Substitutions in an antibody Fv against a HicA family addiction module toxin

The target is an addiction module toxin of the HicA family: MPKLKRISGEEAIKRLEKLGFKQIRRRGSHVVLKKQTSEGEIGCVVPLHKELAIGALRGILKQAKLTVEEFSKV

The starting antibody Fv has these heavy (H:) and light (L:) chains, each numbered sequentially: VH: QVQLVQSGAEVKKPGASVKLSCKASGYTFTDYGVNWVRQAPGQGLEWIGRIFPGYGDTSYAQKFQGRATLTADESTSTAYMELSSLRSEDTAVYFCAREGYTVDGFWPDYWGQGTLVTVSS VL: DIQMTQSPSSLSASVGDRVTITCRASQSINIYVNWYQQKPGKAPKLLIYAADKLQSGVPSRFSGSGSGTDFTLTISSLQPEDFATYYCQQEYSEPDTFGQGTKVEIK

This is the structural model for those sequences.
């Protein structure tokens, strides 16, 4: 069972882009990413911290409607 | 619950500096930005700047560039604003506010109670 | 800097009235407008974000609309607790800027 590890915001964004998300907007140290799906648009907000807390990562994945397994494979 | 508790009122003379504090609780301090906004008596709201604690990333309105300095102390969950070369027109209530965000936008969602700074001879 | 111009600067209204406040941006800002209510001696309270989205806990008589440069806050049936000053605020680009405010007074 893959576990979430602490990664940077930049690395989280790279993984989200591989999963079909696109960067839409940046404001300071926060990046908004969105993805079109058949059910509509989904999105998430990623802080550009050098290391994201695991709780912050879980929140990002919940917004993005991703499982830990899906996110960890990329 | 999210709280932002600001330092007490200040009385300053022209030319002095003031350093105001904003202690945050009820959330992870480094996950959100802190805005500083002021309001002169009988006037509207004026954005001063924003800091993202943890990174120290700051931005300022051009009017305050060079006079305002935003800092944060992660260990105490406290944001600070220092304003130098004070003038009478700097008399205002100074607010701190947490930068809320969703995929739809960014906004100050929880506000401190405000700190009155009076600049007079 | 993006200037936000509110209209009117003040208005007098009665309980039950429909109130409309407008805000114009000096350039296109998409939907990135927030609306706040402020009562004397208090911090502003967020009502509307992203032009038309109602903040949690805000009564449904408040609504927002608009995109681009022209935005509107509407109170469908004014209540006694709604007498306050209202501000729009753009969050499209820094510096964040506020409109000059609209004071809603009892007639």
């Amino acid at each position: 069972m893959p576990k979430l590890k602490r990664i940077s915001g930049e690395e989280a964004i790279k993984r989200l882009e591989k999963l079909g998300f696109k960067q839409i907007r940046r404001r300071g140290s926060h990046v908004v990413l969105k993805k079109q799906t058949s059910e509509g648009e989904i999105g998430c907000v990623v802080p550009l911290h050098k290391e994201l807390a695991i709780g912050a990562l879980r929140g990002i994945l919940k917004q993005a409607k991703l499982t830990v397994e899906e996110f960890s494979k990329v | 619950q999210v709280q932002l508790v600001q330092s007490g009122a200040e009385v300053k003379k022209p030319g002095a500096s003031v350093k105001l504090s904003c202690k945050a609780s009820g959330y992870t301090f480094t996950d959100y930005g802190v805005n500083w906004v002021r309001q002169a008596p009988g006037q509207g709201l004026e954005w001063i700047g924003r800091i993202f604690p943890g990174y120290g990333d700051t931005s300022y309105a051009q009017k305050f560039q060079g006079r305002a300095t935003l800092t944060a102390d992660e260990s105490t969950s406290t944001a600070y604003m220092e304003l130098s070369s004070l003038r009478s027109e700097d008399t205002a209530v100074y607010f701190c506010a947490r930068e809320g965000y969703t995929v739809d936008g960014f906004w100050p969602d929880y506000w401190g109670q405000g700190t009155l700074v009076t600049v007079s001879s | 800097d993006i200037q936000m111009t509110q209209s009117p600067s003040s208005l007098s209204a009665s309980v039950g009235d429909r109130v409309t406040i407008t805000c114009r941006a000096s350039q296109s800002i998409n939907i990135y407008v927030n609306w706040y209510q402020q009562k004397p001696g208090k911090a502003p309270k967020l009502l509307i974000y992203a032009a038309d989205k109602l903040q949690s806990g805000v009564p449904s008589r408040f609504s927002g609309s608009g995109s681009g440069t022209d935005f509107t806050l509407t109170i469908s049936s004014l209540q006694p607790e709604d007498f306050a000053t209202y501000y729009c605020q753009q969050e499209y680009s820094e510096p964040d800027t506020f409109g000059q405010g609209t004071k809603v007074e009892i007639k």

All structures and effects here are computed, not measured, with each outcome resting on how a model scores the predicted interface.

What does phenylalanine in place of H:Tyr101 do? The variant scores level with the starting design, which remains the incumbent. Either ring at this CDR-H3 position packs against the target's His30 and Val45, so the tyrosine hydroxyl appears dispensable. Elsewhere, a backbone hydrogen bond from L:Tyr92 to the target's Arg25 disappears at no evident cost.

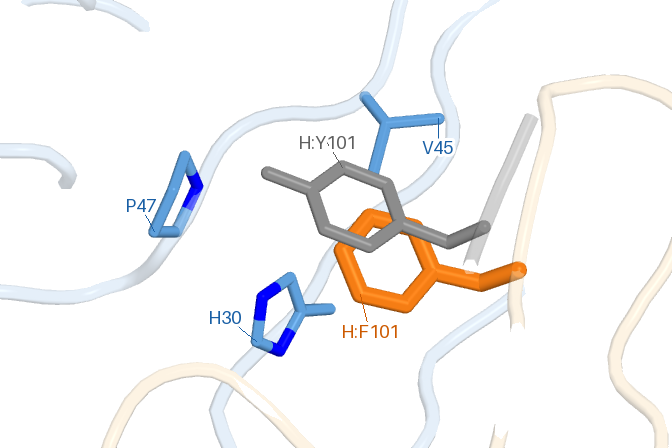
Phenylalanine (orange) in place of H:Tyr101 (gray), with the target's His30, Val45 and Pro47 in blue. Only one of the repeated predictions is pictured each time, with dashes for its possible hydrogen bonds; the text counts only contacts that most of the models share.

How does threonine in place of H:Phe106 fare? It is expected to reduce affinity. The phenylalanine, also in CDR-H3, lies against Arg27, His30 and Val32 of the target. With threonine the model cannot place the antibody reliably, so the new contacts are unknown, but a short polar side chain probably cannot cover the same surface.

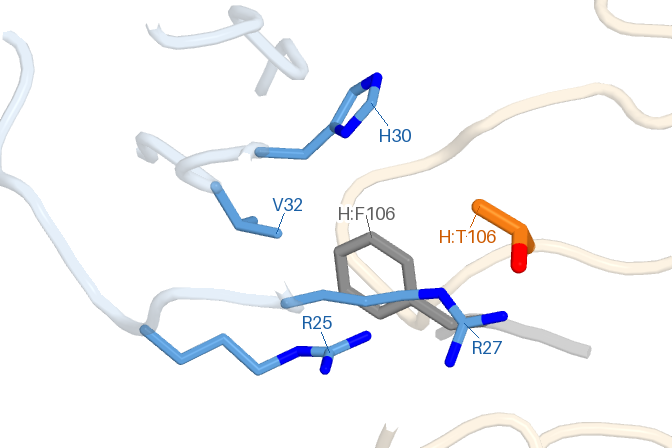
Threonine in place of H:Phe106, with target residues Arg25, Arg27, His30 and Val32.

What about histidine in place of H:Tyr101? Predicted binding is essentially unchanged. The smaller, more polar ring still rests on the target's His30 and Val45. Together with the phenylalanine result, this suggests that several kinds of flat ring serve here equally well.

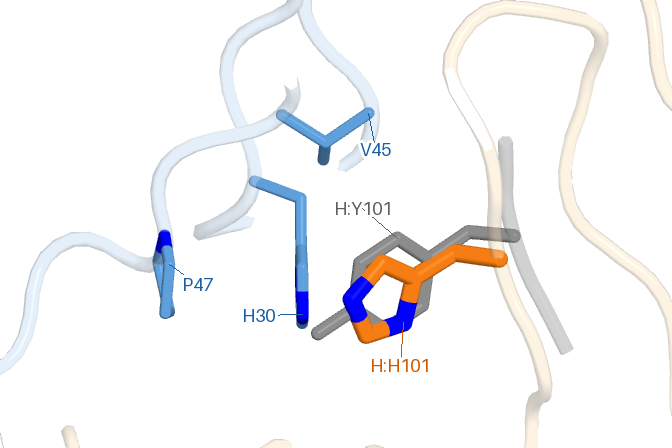
Histidine in place of H:Tyr101, beside the target's His30, Val45 and Pro47.

What happens with tryptophan in place of L:Tyr32? This variant is inferior by the score. The tyrosine in CDR-L1 packs against the target's Arg25, whereas the tryptophan variant yields no dependable model of the complex. Tryptophan often pairs well with arginine, but its double ring may be too bulky for this site.

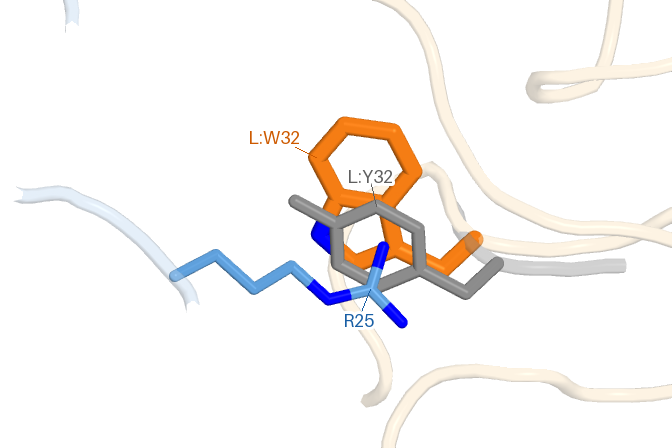
Tryptophan in place of L:Tyr32, near the target's Arg25.

Does histidine in place of L:Tyr92 make a difference? The score barely moves. This CDR-L3 residue forms a backbone hydrogen bond to the target's Arg25 both before and after the substitution. A bond made by the main chain need not depend on the side chain, which may explain the tolerance.

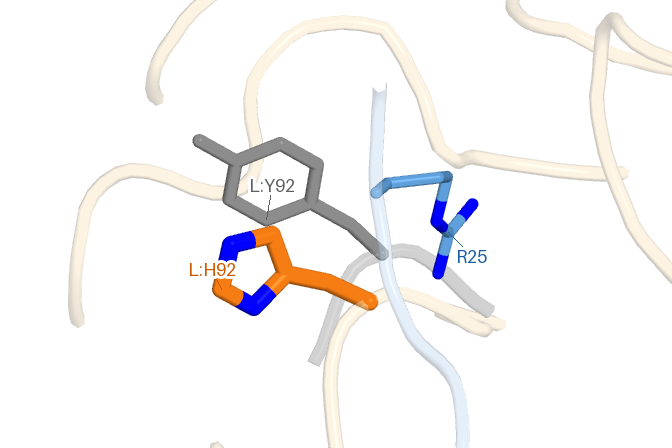
Histidine in place of L:Tyr92, with the target's Arg25.

What comes of valine in place of H:Phe106? It scores below the incumbent. The ring that covers the target's Arg27, His30 and Val32 is gone, and the arrangement of the complex becomes uncertain. Valine is about the size of threonine but nonpolar, so hydrophobic character alone seems insufficient without the reach of phenylalanine.

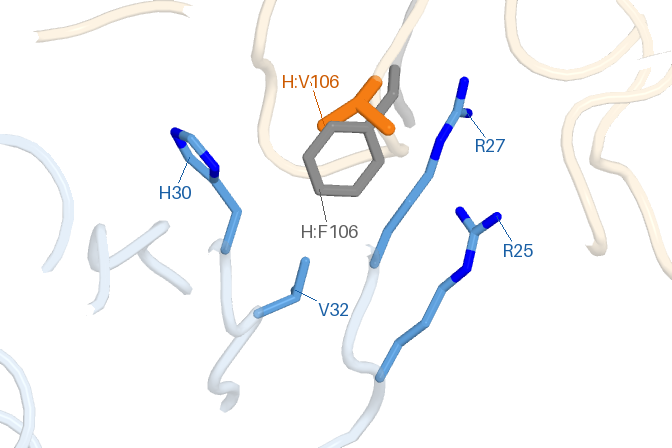
Valine in place of H:Phe106, laid onto the earlier design's pose, with the target's Arg25, Arg27, His30 and Val32.

And serine in place of H:Phe106? This variant is also expected to be a weaker binder. Again no trustworthy structure emerges to compare with the phenylalanine's packing. Threonine, valine and serine differ in polarity but are all short, which points to lost surface coverage as their shared problem.

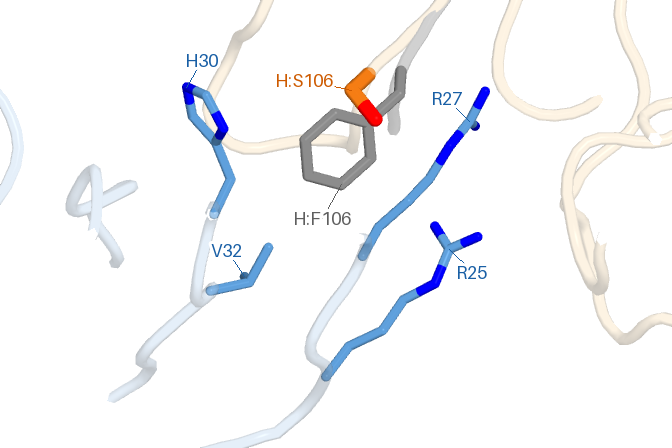
Serine in place of H:Phe106, laid onto the earlier design's pose, with the target's Arg25, Arg27, His30 and Val32.

What is the effect of leucine in place of H:Tyr55? The variant scores about the same as the incumbent, which stays. In CDR-H2, the tyrosine packs against the target's Ser29, Leu48 and His49 and hydrogen bonds to the backbone of Leu48, His49 and Lys50. Leucine keeps only the packing on Ser29 and Leu48. Meanwhile H:Phe52 gains contact with the target's Gly28, and L:Tyr92 loses its bond to Arg25. The tyrosine's hydrogen bonds apparently add little, or their loss is offset.

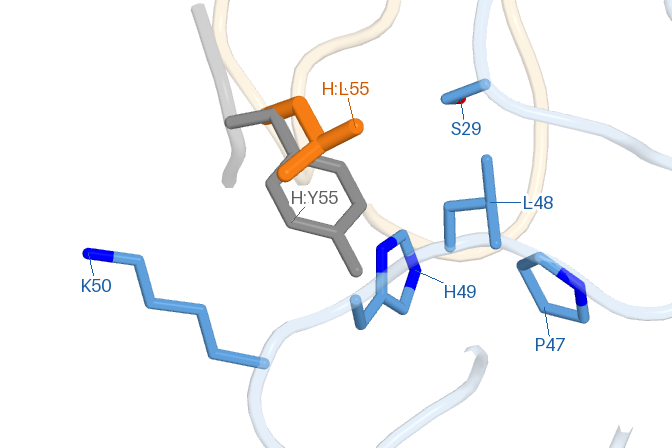
Leucine in place of H:Tyr55, among target residues Ser29, Pro47, Leu48, His49 and Lys50.

Where does glycine in place of H:Glu99 lead? It is predicted to impair binding. The glutamate in CDR-H3 forms a salt bridge with the target's Arg27, and without it the model settles on no clear binding position. Losing that charge pair is a likely cause, although glycine may also make the loop more flexible.

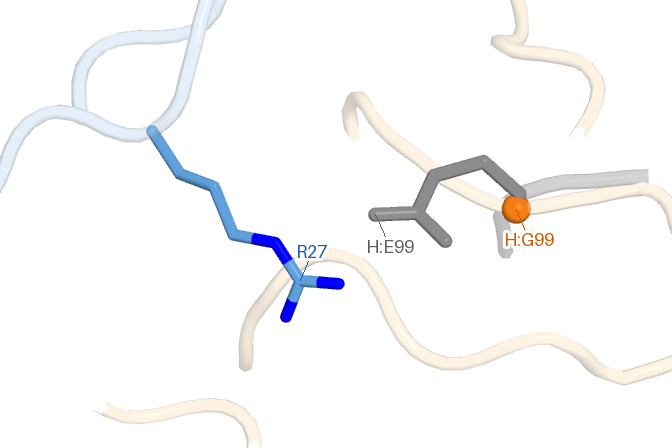
Glycine in place of H:Glu99, laid onto the earlier design's pose, with the target's Arg27.

What does lysine in place of L:Pro95 bring? It is expected to enhance affinity, and the variant becomes the incumbent. Neither residue at this CDR-L3 position makes lasting contact with the target, yet the interface shifts. H:Asp31 gains a backbone hydrogen bond to the target's His30 and a hydrogen bond to His49, while H:Phe52 now meets Gly28. L:Glu91 loses its salt bridge to Arg27, and L:Tyr92 its bond to Arg25. Removing proline's backbone constraint may let the antibody seat itself differently, though the contacts do not establish this.

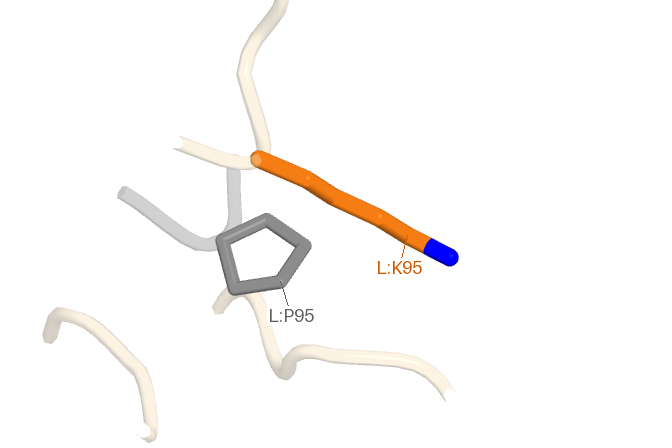
Lysine in place of L:Pro95, with no target residue close enough to be drawn.

How does leucine in place of H:Phe52 compare? It scores below the new incumbent. The phenylalanine in CDR-H2 spans the target's Arg27, Gly28 and His30, while leucine reaches only His30. H:Asp31 also loses its bonds to His30 and His49, and H:Tyr55 comes away from Ser29. The broad ring seems to steady its neighbors against this stretch of the target.

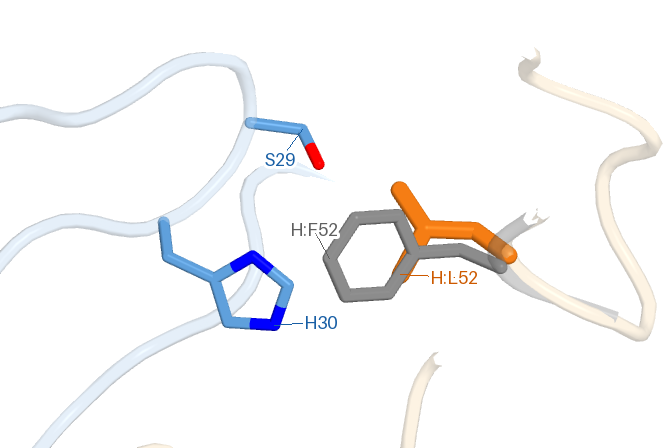
Leucine in place of H:Phe52, with the old binder laid onto the new pose, beside the target's Ser29 and His30.

What follows from glutamate in place of H:Tyr55? The variant is superior by the score and takes over as the incumbent. In the design carrying L:Lys95, the tyrosine packs only against the target's Ser29. Glutamate packs against Ser29, Leu48 and His49, hydrogen bonds to Ser29 and His49, and bonds to the backbone of His49 too. H:Asp57 adds a hydrogen bond to the backbone of Ser29. A flexible side chain ending in a carboxylate plausibly suits these polar partners, offering bonds that leucine cannot make.

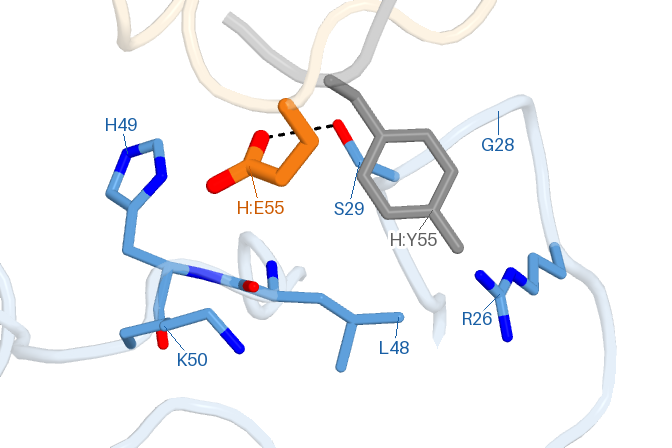
Glutamate in place of H:Tyr55, with the target's Arg26, Gly28, Ser29, Leu48, His49 and Lys50.

How does the design respond to tyrosine in place of H:Trp107? The substitution is predicted to improve binding and joins L:Lys95 and H:Glu55 in the incumbent. Neither ring touches the target consistently, so the contacts leave the gain unexplained. The position adjoins H:Phe106, and an indirect effect on the shape of CDR-H3 is one possibility.

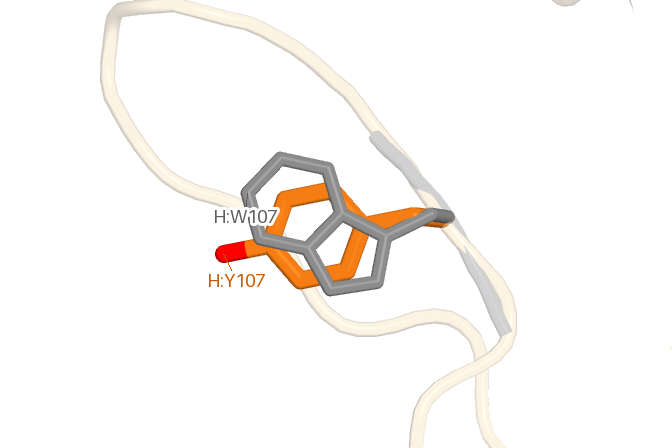
Tyrosine in place of H:Trp107, with no target residue near enough to be drawn.

What does isoleucine in place of H:Phe52 do? The variant is expected to be a weaker binder than the incumbent. Isoleucine sits against the target's Gly28 and Ser29, giving up the ring's contacts with Arg27 and His30. H:Asp31 loses its hydrogen bond to His49, and H:Glu55 loses both its bond and its packing with Ser29. As with leucine, a branched aliphatic side chain seems unable to match the ring's span or support the nearby polar contacts.

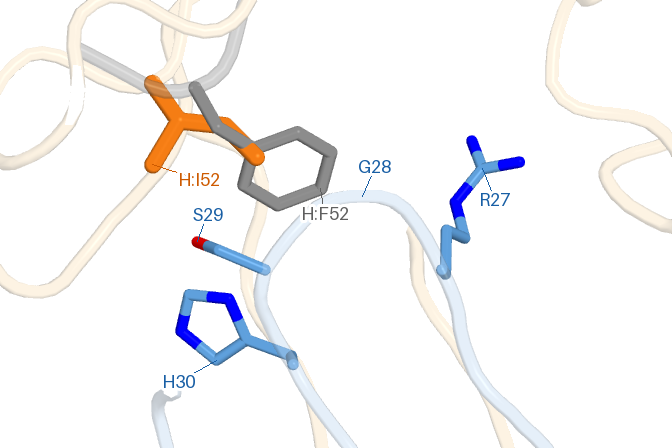
Isoleucine in place of H:Phe52, with target residues Arg27, Gly28, Ser29 and His30.

What about proline in place of H:Val103? Expected affinity stays much the same, and the incumbent keeps its valine. Both compact CDR-H3 residues pack against Gly43 and Cys44 on a target strand, and proline also reaches Val45. H:Asp104 gains a salt bridge with the target's Lys34. Additional contacts, then, do not necessarily raise the score.

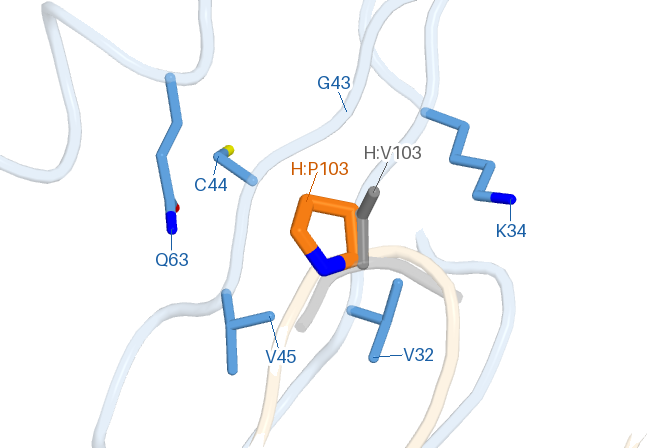
Proline in place of H:Val103, with the target's Val32, Lys34, Gly43, Cys44, Val45 and Gln63.

How does tyrosine in place of H:Phe106 turn out? It scores far below the incumbent. Both rings pack against the target's Arg25, Arg27, His30 and Val32, and tyrosine even adds a hydrogen bond to the backbone of His30, so the contacts do not readily explain the drop. The hydroxyl may be costly to bury or may crowd a snug site. H:Arg50 also now packs against Arg27, a potentially unfavorable meeting of positive charges.

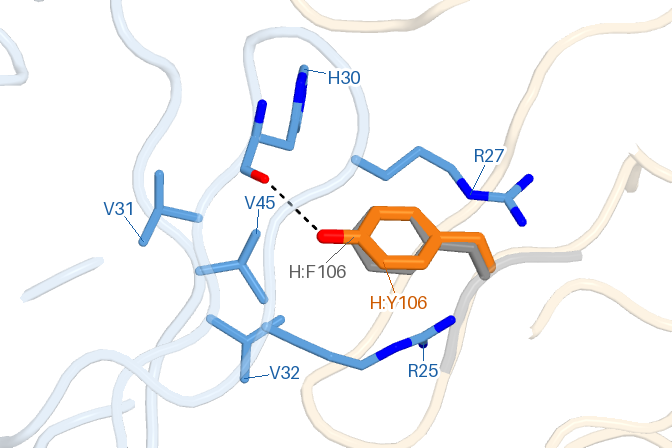
Tyrosine in place of H:Phe106, among the target's Arg25, Arg27, His30, Val31, Val32 and Val45.

What happens with leucine in place of L:Tyr32? The variant scores on a par with the incumbent and is not carried forward. Leucine packs against the target's Arg25, as tyrosine does. Alongside the tryptophan result, this suggests that the site needs no aromatic ring but has limited room.

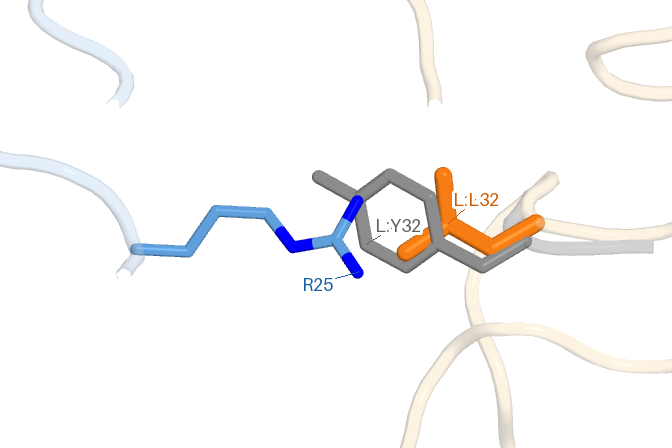
Leucine in place of L:Tyr32, next to the target's Arg25.

The best design overall combines lysine in place of L:Pro95, glutamate in place of H:Tyr55 and tyrosine in place of H:Trp107. It scores far above the starting design, and its interface is predicted with confidence.

Its sequence is: VH: QVQLVQSGAEVKKPGASVKLSCKASGYTFTDYGVNWVRQAPGQGLEWIGRIFPGEGDTSYAQKFQGRATLTADESTSTAYMELSSLRSEDTAVYFCAREGYTVDGFYPDYWGQGTLVTVSS VL: DIQMTQSPSSLSASVGDRVTITCRASQSINIYVNWYQQKPGKAPKLLIYAADKLQSGVPSRFSGSGSGTDFTLTISSLQPEDFATYYCQQEYSEKDTFGQGTKVEIK

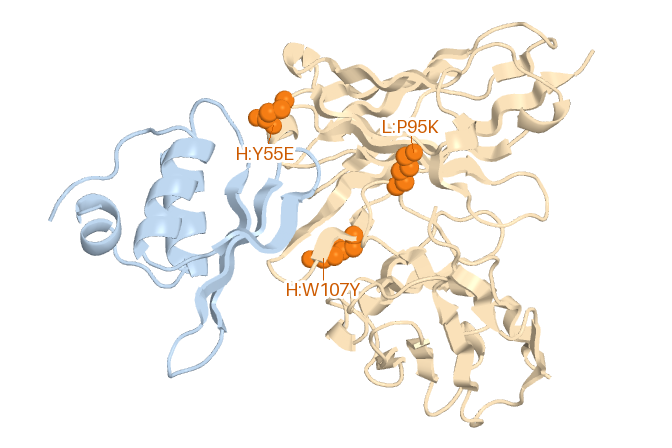
The whole final complex, with the target in pale blue, the binder in pale orange and the side chains that differ from the start as orange spheres.

What does this target want from a binder? The predictions favor phenylalanine at two positions. H:Phe106 covers the target's Arg25, Arg27, His30 and Val32, and H:Phe52 lies along Arg27, Gly28 and His30. Around these rings they favor acidic side chains: H:Glu99 and L:Asp96 pair with Arg27, L:Glu91 pairs with Arg25, H:Glu55 bonds to Ser29 and His49, and H:Asp31 bonds to His49. Of these acids, only those at H:99 and H:55 are tested by substitution.

Other positions appear more forgiving. H:101 accepts tyrosine, phenylalanine or histidine against the target's His30 and Val45, H:103 takes valine or proline, L:32 takes tyrosine or leucine, and L:92 takes tyrosine or histidine. Away from direct contact, the predictions prefer lysine to proline at L:95 and tyrosine to tryptophan at H:107. They argue against short side chains at H:106, leucine or isoleucine at H:52, glycine at H:99, tryptophan at L:32 and, especially, tyrosine at H:106.